Minibinder design notes: a proline-rich helical site on a putative nitroreductase

The target is a putative NADH dehydrogenase/NAD(P)H nitroreductase from bacteria, and the sequence shown may be one domain of it. The binder is a 70-residue minibinder. Structures and binding effects on this page are all inferred by computation; none has been observed in an experiment.

Target sequence: MPVTDDQIHRMYDIVKMGSTSMNSCPARFVWVRTPEGKARLSKSLKPPNVPKMAGAPLTVIVAYDTEFWRELPKLFPHEDRRKMFADNPAFALDTAIRNSTLQGGYLMMAARAIGLDVGAMSGFSNAAVDEEFFAGTTLKSNFLCNIGVADETALFQRLPRFDFDEVCDVI
Starting binder sequence: SELEEYIERAYEEYLKKEGKSPDDIDEEELKTVLASALLQYAEEKGLDSEKFKKYLKEVEKLAEKMYKNR

The site is mostly helical and rich in small or rigid residues: the target's Pro35, Ala39, Pro47, Pro48, Val50, Pro51, Ala54 and Gly55. Polar and charged groups sit among them, namely Glu36, Lys38 and Ser42, and the target's Pro2 lies nearby in a loop.

In the starting design, helix 2 of the binder supplies most of the contacts. Glu28 rests against the target's Pro48, and Thr32 touches Pro47 and Pro51 while its side chain hydrogen-bonds to the backbone of Pro47. Ala35 meets Pro51, Leu39 covers Lys38 and Ala39, and Glu43 lies against Ala39. From helix 3, Phe52 reaches Pro35 and Ala54, and Leu56 also touches Ala54.

Each step below is tested against the reference, meaning the best design so far. A step that ranks better becomes the new reference.

1. Step 1 makes the double swap L39I/F52M, on helices 2 and 3 of the binder. It is computed to be strongly unfavorable, and the starting design remains the reference. Before the swaps, Leu39 covers the target's Lys38 and Ala39, while Phe52 touches Pro35 and Ala54. Afterward the model no longer places the binder with confidence, so there are no new contacts to read. Both replacements are still hydrophobic, which suggests that greasiness alone is not enough here, but the pair cannot show which swap does the harm.

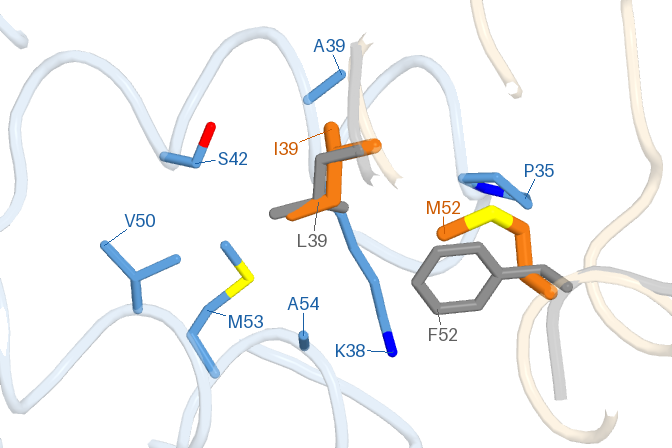
L39I/F52M laid onto the earlier design's pose, with the old side chains gray, the new ones orange and the target's residues, including Pro35, Lys38, Ala39 and Ala54, blue. Throughout, dashed lines are the polar contacts of just the one model drawn; the text counts only contacts that most of the models share.

2. Step 2 makes D48N/L56P, the first in a loop of the binder and the second in helix 3. It ranks far worse, and the reference stands. Asp48 is only marginally in contact with the target's Pro35, whereas Leu56 rests on Ala54. The variant has no reliable predicted placement. Proline is a poor fit within most helices, so L56P may disturb helix 3 itself, though D48N is changed at the same time and its share is unknown.

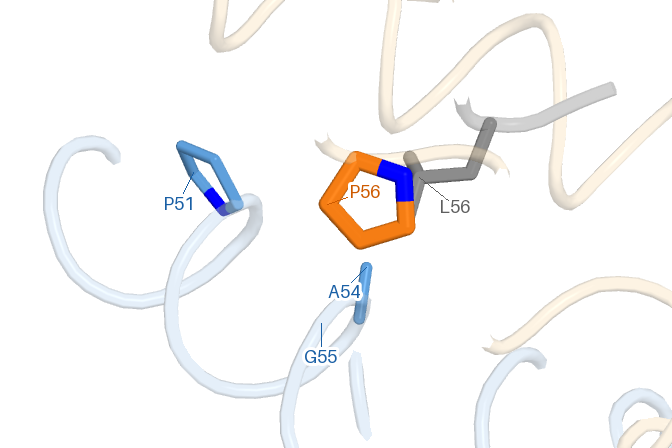
L56P laid onto the earlier design's pose, near the target's Pro51, Ala54 and Gly55.

3. Step 3 makes T32S/L39I, both on helix 2 of the binder. Binding is predicted to diminish greatly, and the reference is unchanged. Thr32 starts with a side-chain hydrogen bond to the backbone of the target's Pro47 and contacts to Pro47 and Pro51; Leu39 covers Lys38 and Ala39. Serine keeps the hydroxyl but loses a methyl group, and isoleucine keeps the hydrophobic character but changes the shape. Such modest changes do not obviously account for so large a drop, and the uncertain pose offers no further clue.

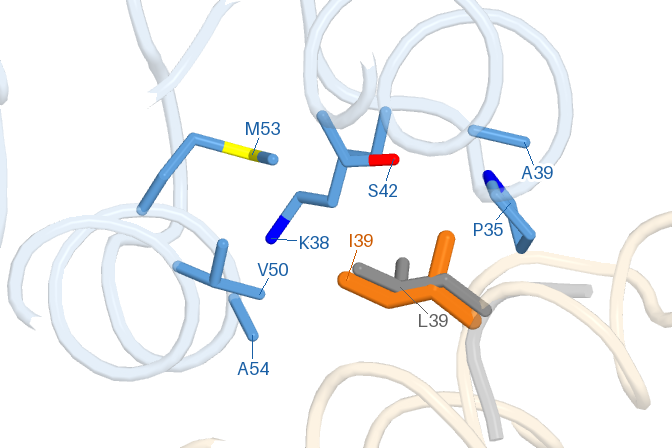
L39I beside the target's Pro35, Lys38, Ala39 and Ala54.

4. Step 4 makes T32W/L39K on the same two helix 2 positions. It is computed to be highly unfavorable, so the reference holds. The small Thr32, in contact with the target's Pro47 and Pro51, gives way to a very large aromatic residue, and the hydrophobic Leu39 gives way to a charged one. No dependable interface is predicted afterward. One plausible reason is that lysine at 39 brings positive charge close to the target's own Lys38, but the bulk of tryptophan at 32 could matter as much.

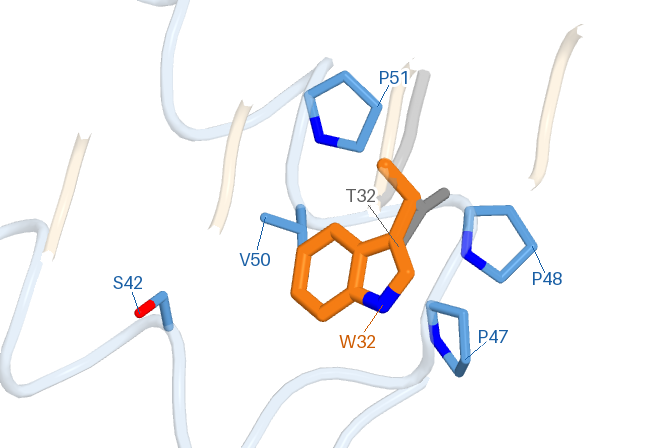
T32W laid onto the earlier design's pose, near the target's Pro47, Pro48, Val50 and Pro51.

5. Step 5 is a single swap, A42L, on helix 2 of the binder. It ranks far worse, and the reference stays in place. Ala42 comes only marginally near the target's Pro35, yet enlarging it leaves the model without a confident pose. Since nothing else changes, the loss belongs to this swap. The likely reason is size: leucine may need more room than the interface has beside Pro35.

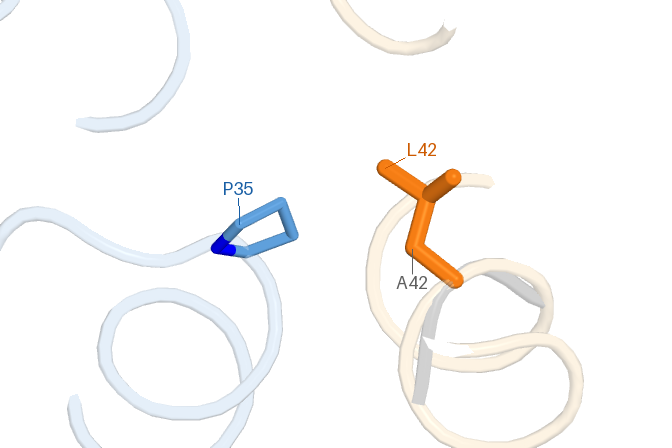
A42L laid onto the earlier design's pose, with the target's Pro35.

6. Step 6 makes three swaps, L47Y/S49T/L56F, in the loop before helix 3 and in helix 3 of the binder. The combination is predicted to diminish binding sharply, and the reference does not move. Leu47 and Ser49 are peripheral, grazing the target around Pro35, with Ser49 also close to Arg33 and Thr34. Leu56 makes the firmer contact, on Ala54. All three replacements are larger, so crowding is a reasonable suspicion, but the interface is no longer confidently predicted and the three effects cannot be separated.

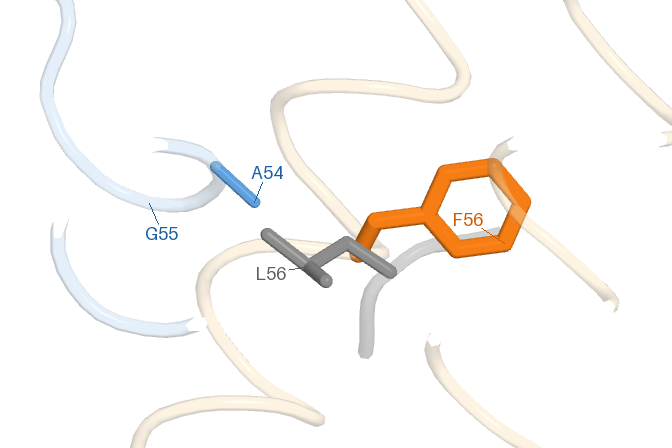
L56F laid onto the earlier design's pose, with the target's Ala54 and Gly55.

7. Step 7 makes Y6H/S36R, on helices 1 and 2 of the binder. It ranks better and becomes the new reference. Position 6 has no steady contact with the target before or after. Position 36 changes more: Ser36 is just within reach of the target's Val50, while Arg36 lies against Val50 and its side chain hydrogen-bonds to the backbone of Leu45. The longer, polar arginine probably helps by reaching target groups that serine cannot, although this step alone does not rule out a contribution from Y6H.

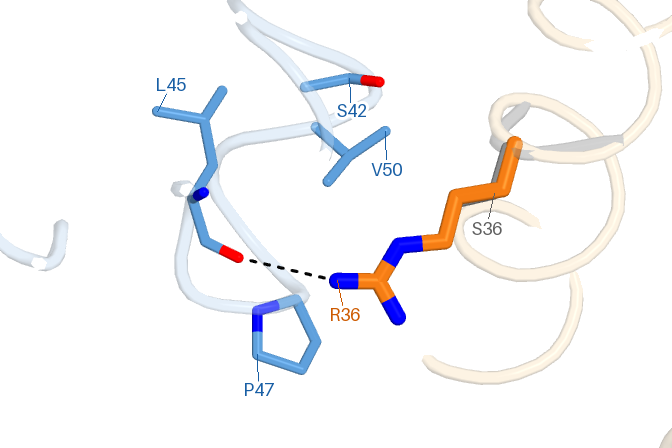
S36R, with the target's Ser42, Leu45, Pro47 and Val50.

8. Step 8 makes T32A/A35T/K53Q, two swaps on helix 2 and one on helix 3 of the binder. Together they are predicted to boost binding, and they are carried forward. Thr32 gives up its hydrogen bond to Pro47, but Ala32 still touches the target's Pro47 and Val50. At 35, the contact moves from Pro51 to Val50. At 53, a lysine on the fringe near Met1 and Pro2 becomes a glutamine that touches Gly55 and hydrogen-bonds through its side chain to the backbone of Ala54. That new polar contact may offset the one lost at 32, but the gain belongs to the trio.

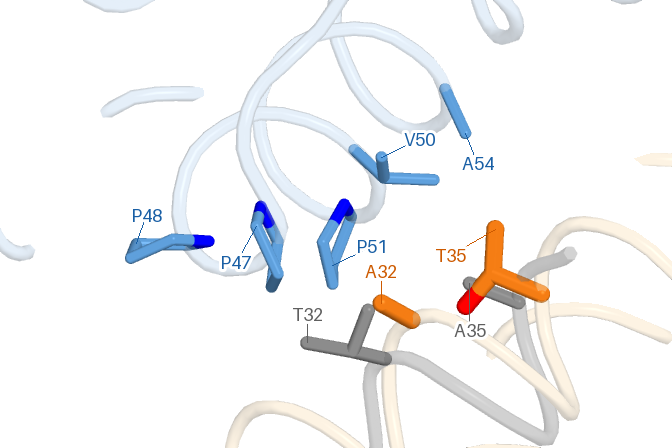
T32A/A35T, with the target's Pro47, Pro48, Val50, Pro51 and Ala54.

9. Step 9 is the single swap E28D on helix 2 of the binder. It is computed to be favorable and is adopted as the reference. The charge is kept and the side chain is shorter, and both residues rest on the target's Pro48. Elsewhere, Leu39 gains contacts with Pro35 and Ala54, and Arg36 now lies on Ser42 without its bond to Leu45. Phe52 lets go of Pro35, and Gln53 now bonds to the backbone of Gly55 in place of Ala54. The shorter acid may simply fit better beside Pro48, but the contacts do not settle why the ranking improves.

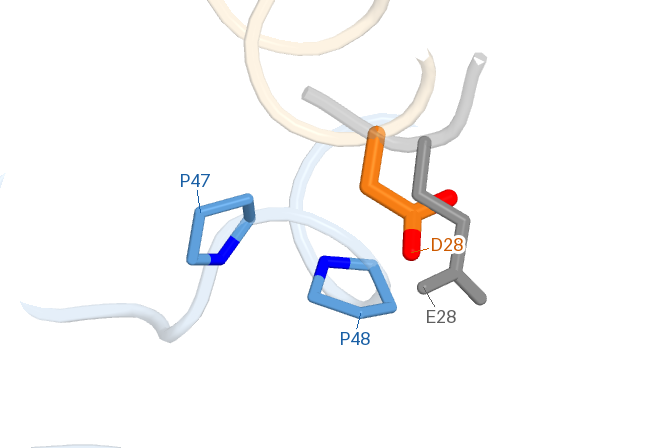
E28D, with the target's Pro47 and Pro48.

10. Step 10 makes L39Y/L56Y, on helices 2 and 3 of the binder. It ranks far worse, leaving the reference as it was. Leu39 is by now a central contact, touching the target's Pro35, Lys38, Ala39 and Ala54, while Leu56 sits at the margin near Pro51, Ala54 and Gly55. With two tyrosines the placement becomes unreliable. Tyrosine is larger and more polar than leucine, which may suit neither position, but the two swaps are not tested apart.

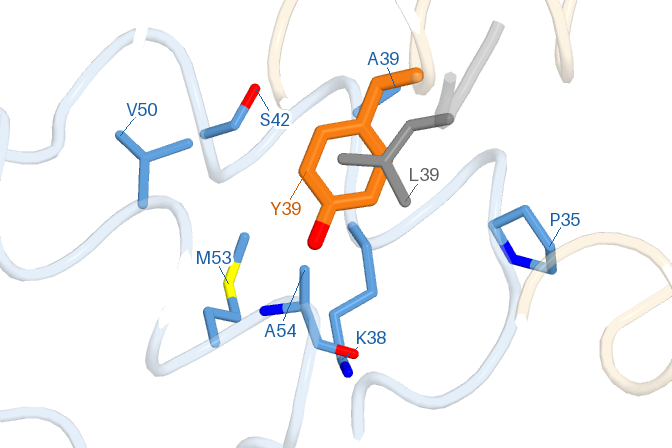
L39Y, with the target's Pro35, Lys38, Ala39 and Ala54.

11. Step 11 is the single swap H6Y on helix 1 of the binder, restoring the starting residue. It is predicted to be neutral, ranking about level with the reference, which is kept. Neither side chain has a steady contact with the target, which fits the lack of effect. It also makes S36R the likelier source of the gain in step 7, with the caution that other positions have changed since then.

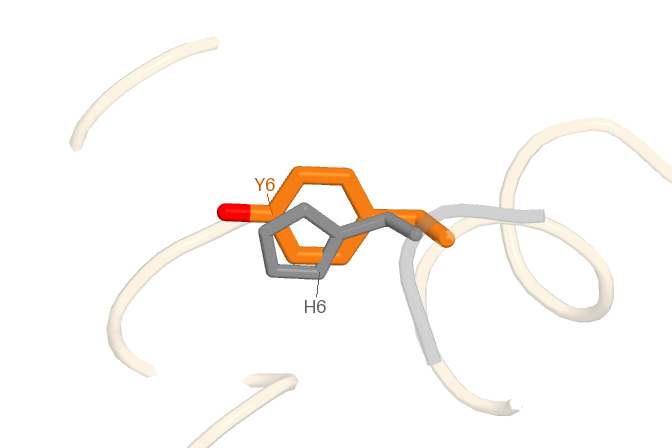
H6Y on helix 1 of the binder, with no target residue close enough to be drawn.

12. Step 12 makes F52Y/L56M, both on helix 3 of the binder. It ranks worse, and the reference stays. Phe52 touches the target's Ala54; Tyr52 instead hydrogen-bonds through its side chain to the backbone of Ala54, and Met56 now touches Ala54 more firmly than Leu56 did. Meanwhile Leu39 loses Pro35 and Gln53 loses its bond to Gly55. These losses may outweigh the new contacts, and neither swap can be blamed alone.

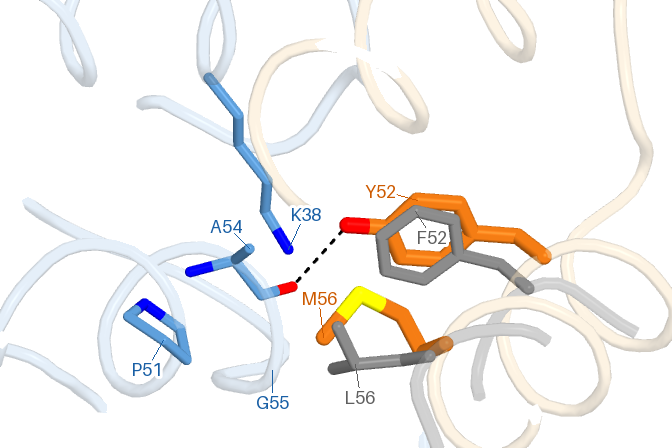
F52Y/L56M, with the target's Lys38, Pro51, Ala54 and Gly55.

13. Step 13 makes L39A/Q53M/L56F, one swap on helix 2 and two on helix 3 of the binder. The set is computed to be unfavorable and is not carried forward. Ala39 touches only the target's Ala39, where Leu39 also covers Pro35, Lys38 and Ala54. Met53 rests on Gly55 but cannot keep glutamine's side-chain hydrogen bond. Phe56 gains firm contacts with Pro51, Ala54 and Gly55, and Arg36 gains several as well. The smaller side chain at 39 is a plausible weakness, yet the result belongs to all three swaps.

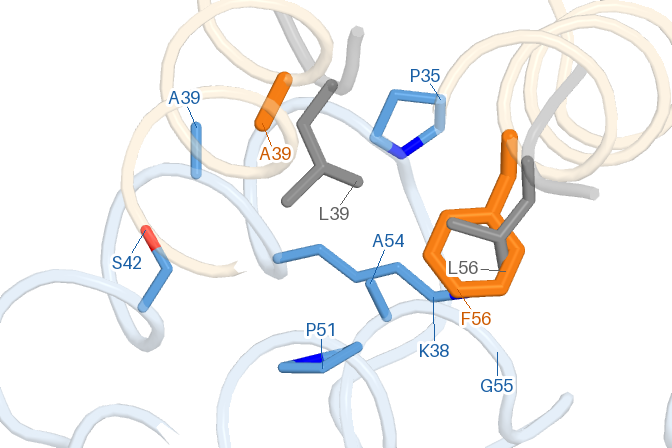
L39A/L56F, with the target's Pro35, Lys38, Ala39, Pro51, Ala54 and Gly55.

14. Step 14 is the single swap A32D on helix 2 of the binder. Binding is predicted to fall heavily, and the reference remains. Ala32 touches the target's Pro47 and Val50; Asp32 keeps only Pro47. Asp28 also loses Pro48 and Leu39 loses Pro35, even as Arg36 gains bonds to the backbones of Ser42 and Leu45. A likely reason is that a charged group is poorly matched to the hydrophobic surface of Pro47 and Val50.

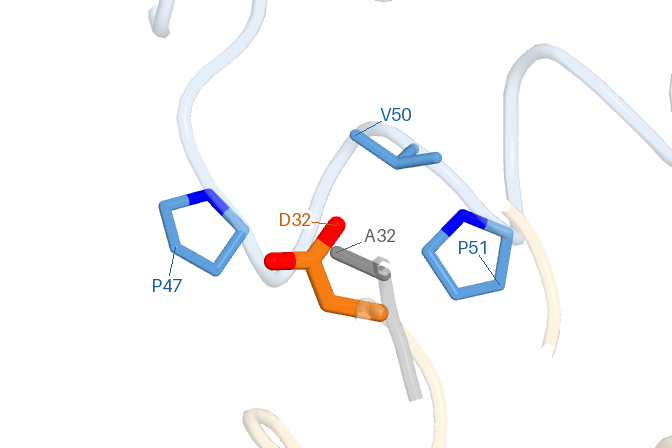
A32D, with the target's Pro47, Val50 and Pro51.

15. Step 15 is the single swap D28L on helix 2 of the binder. It ranks far worse, so Asp28 stays in the reference. Asp28 rests on the target's Pro48, whereas Leu28 makes only marginal contact with Pro47 and Pro48. Leu39 also loses Pro35 and Ala54, though Phe52 regains Pro35. Leucine is larger and uncharged, and at this position its hydrophobicity evidently does not buy a better predicted contact with the prolines. The contacts alone do not explain the full size of the drop.

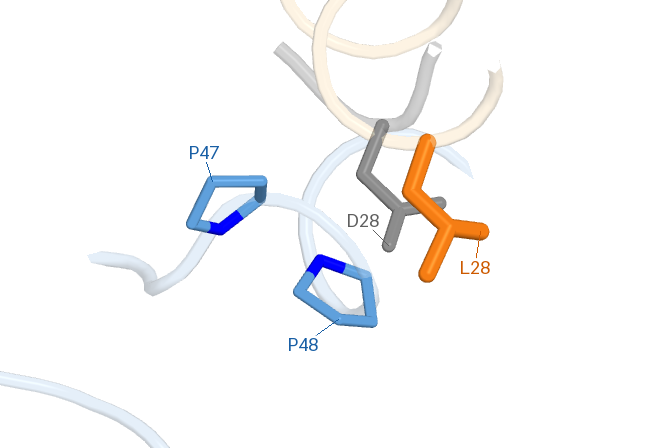
D28L, with the target's Pro47 and Pro48.

16. Step 16 makes A32L/F52Y, on helices 2 and 3 of the binder. It ranks worse, and the reference is retained. Leu32 touches the target's Pro47, Val50 and Pro51, one more than Ala32, and Tyr52 reaches Pro35 and Lys38 while hydrogen-bonding to the backbone of Ala54. Glu43 even gains a salt bridge with the target's Lys43. However, the whole pose shifts, and Asp28, Thr35 and Arg36 lose their contacts with Pro48, Val50 and Ser42. The larger leucine may force that shift, but F52Y could contribute too.

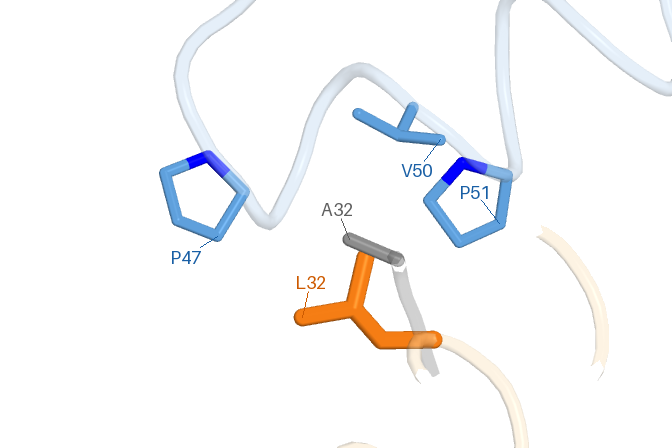
A32L, with the target's Pro47, Val50 and Pro51.

The best design overall is the one reached at step 9. It carries Y6H, E28D, T32A, A35T, S36R and K53Q, and it ranks far better than the start, with a confidently predicted interface.

Final binder sequence: SELEEHIERAYEEYLKKEGKSPDDIDEDELKAVLTRALLQYAEEKGLDSEKFQKYLKEVEKLAEKMYKNR

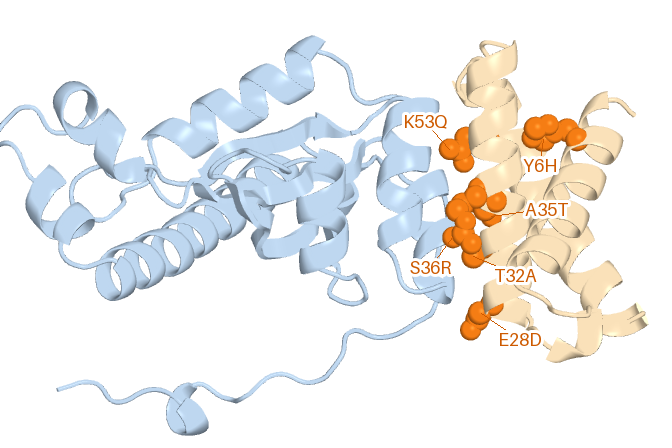
The whole final complex, with the target pale blue, the binder pale orange and the side chains that differ from the start shown as orange spheres.

What this target wants from a binder

The predictions favor a helix 2 that lies close to the target's prolines, with side chains sized to match. At 28 they favor a short acidic residue against Pro48: aspartate ranks above glutamate, and leucine far below aspartate. At 32 they favor small, uncharged alanine near Pro47 and Val50. Aspartate there is clearly unfavorable on its own, while serine, tryptophan and leucine all fare poorly in combinations. At 42 alanine is preferred, since leucine alone is costly beside Pro35.

Leucine at 39 looks like the central hydrophobic contact, spanning Pro35, Lys38, Ala39 and Ala54. Isoleucine, lysine, tyrosine and alanine all rank worse there, but always alongside other swaps. At 36 a long, polar arginine is probably useful, although its partners vary from one model to the next. Threonine at 35, next to Val50, is supported only as part of a trio.

On helix 3, the predictions favor keeping Phe52 against Ala54 and Leu56 near it, though every swap at either position was tested in company. Glutamine at 53 suits the exposed backbone around Ala54 and Gly55, again on combined evidence. Glu43 was never varied; it sits close to the target's Glu36, a like charge that may be worth testing. Position 6 appears free to change.

The main things to avoid are extra bulk at 42, charge at 32 and a large hydrophobic residue at 28. More contacts are not a reliable guide either: steps 13 and 16 both add some and still rank worse.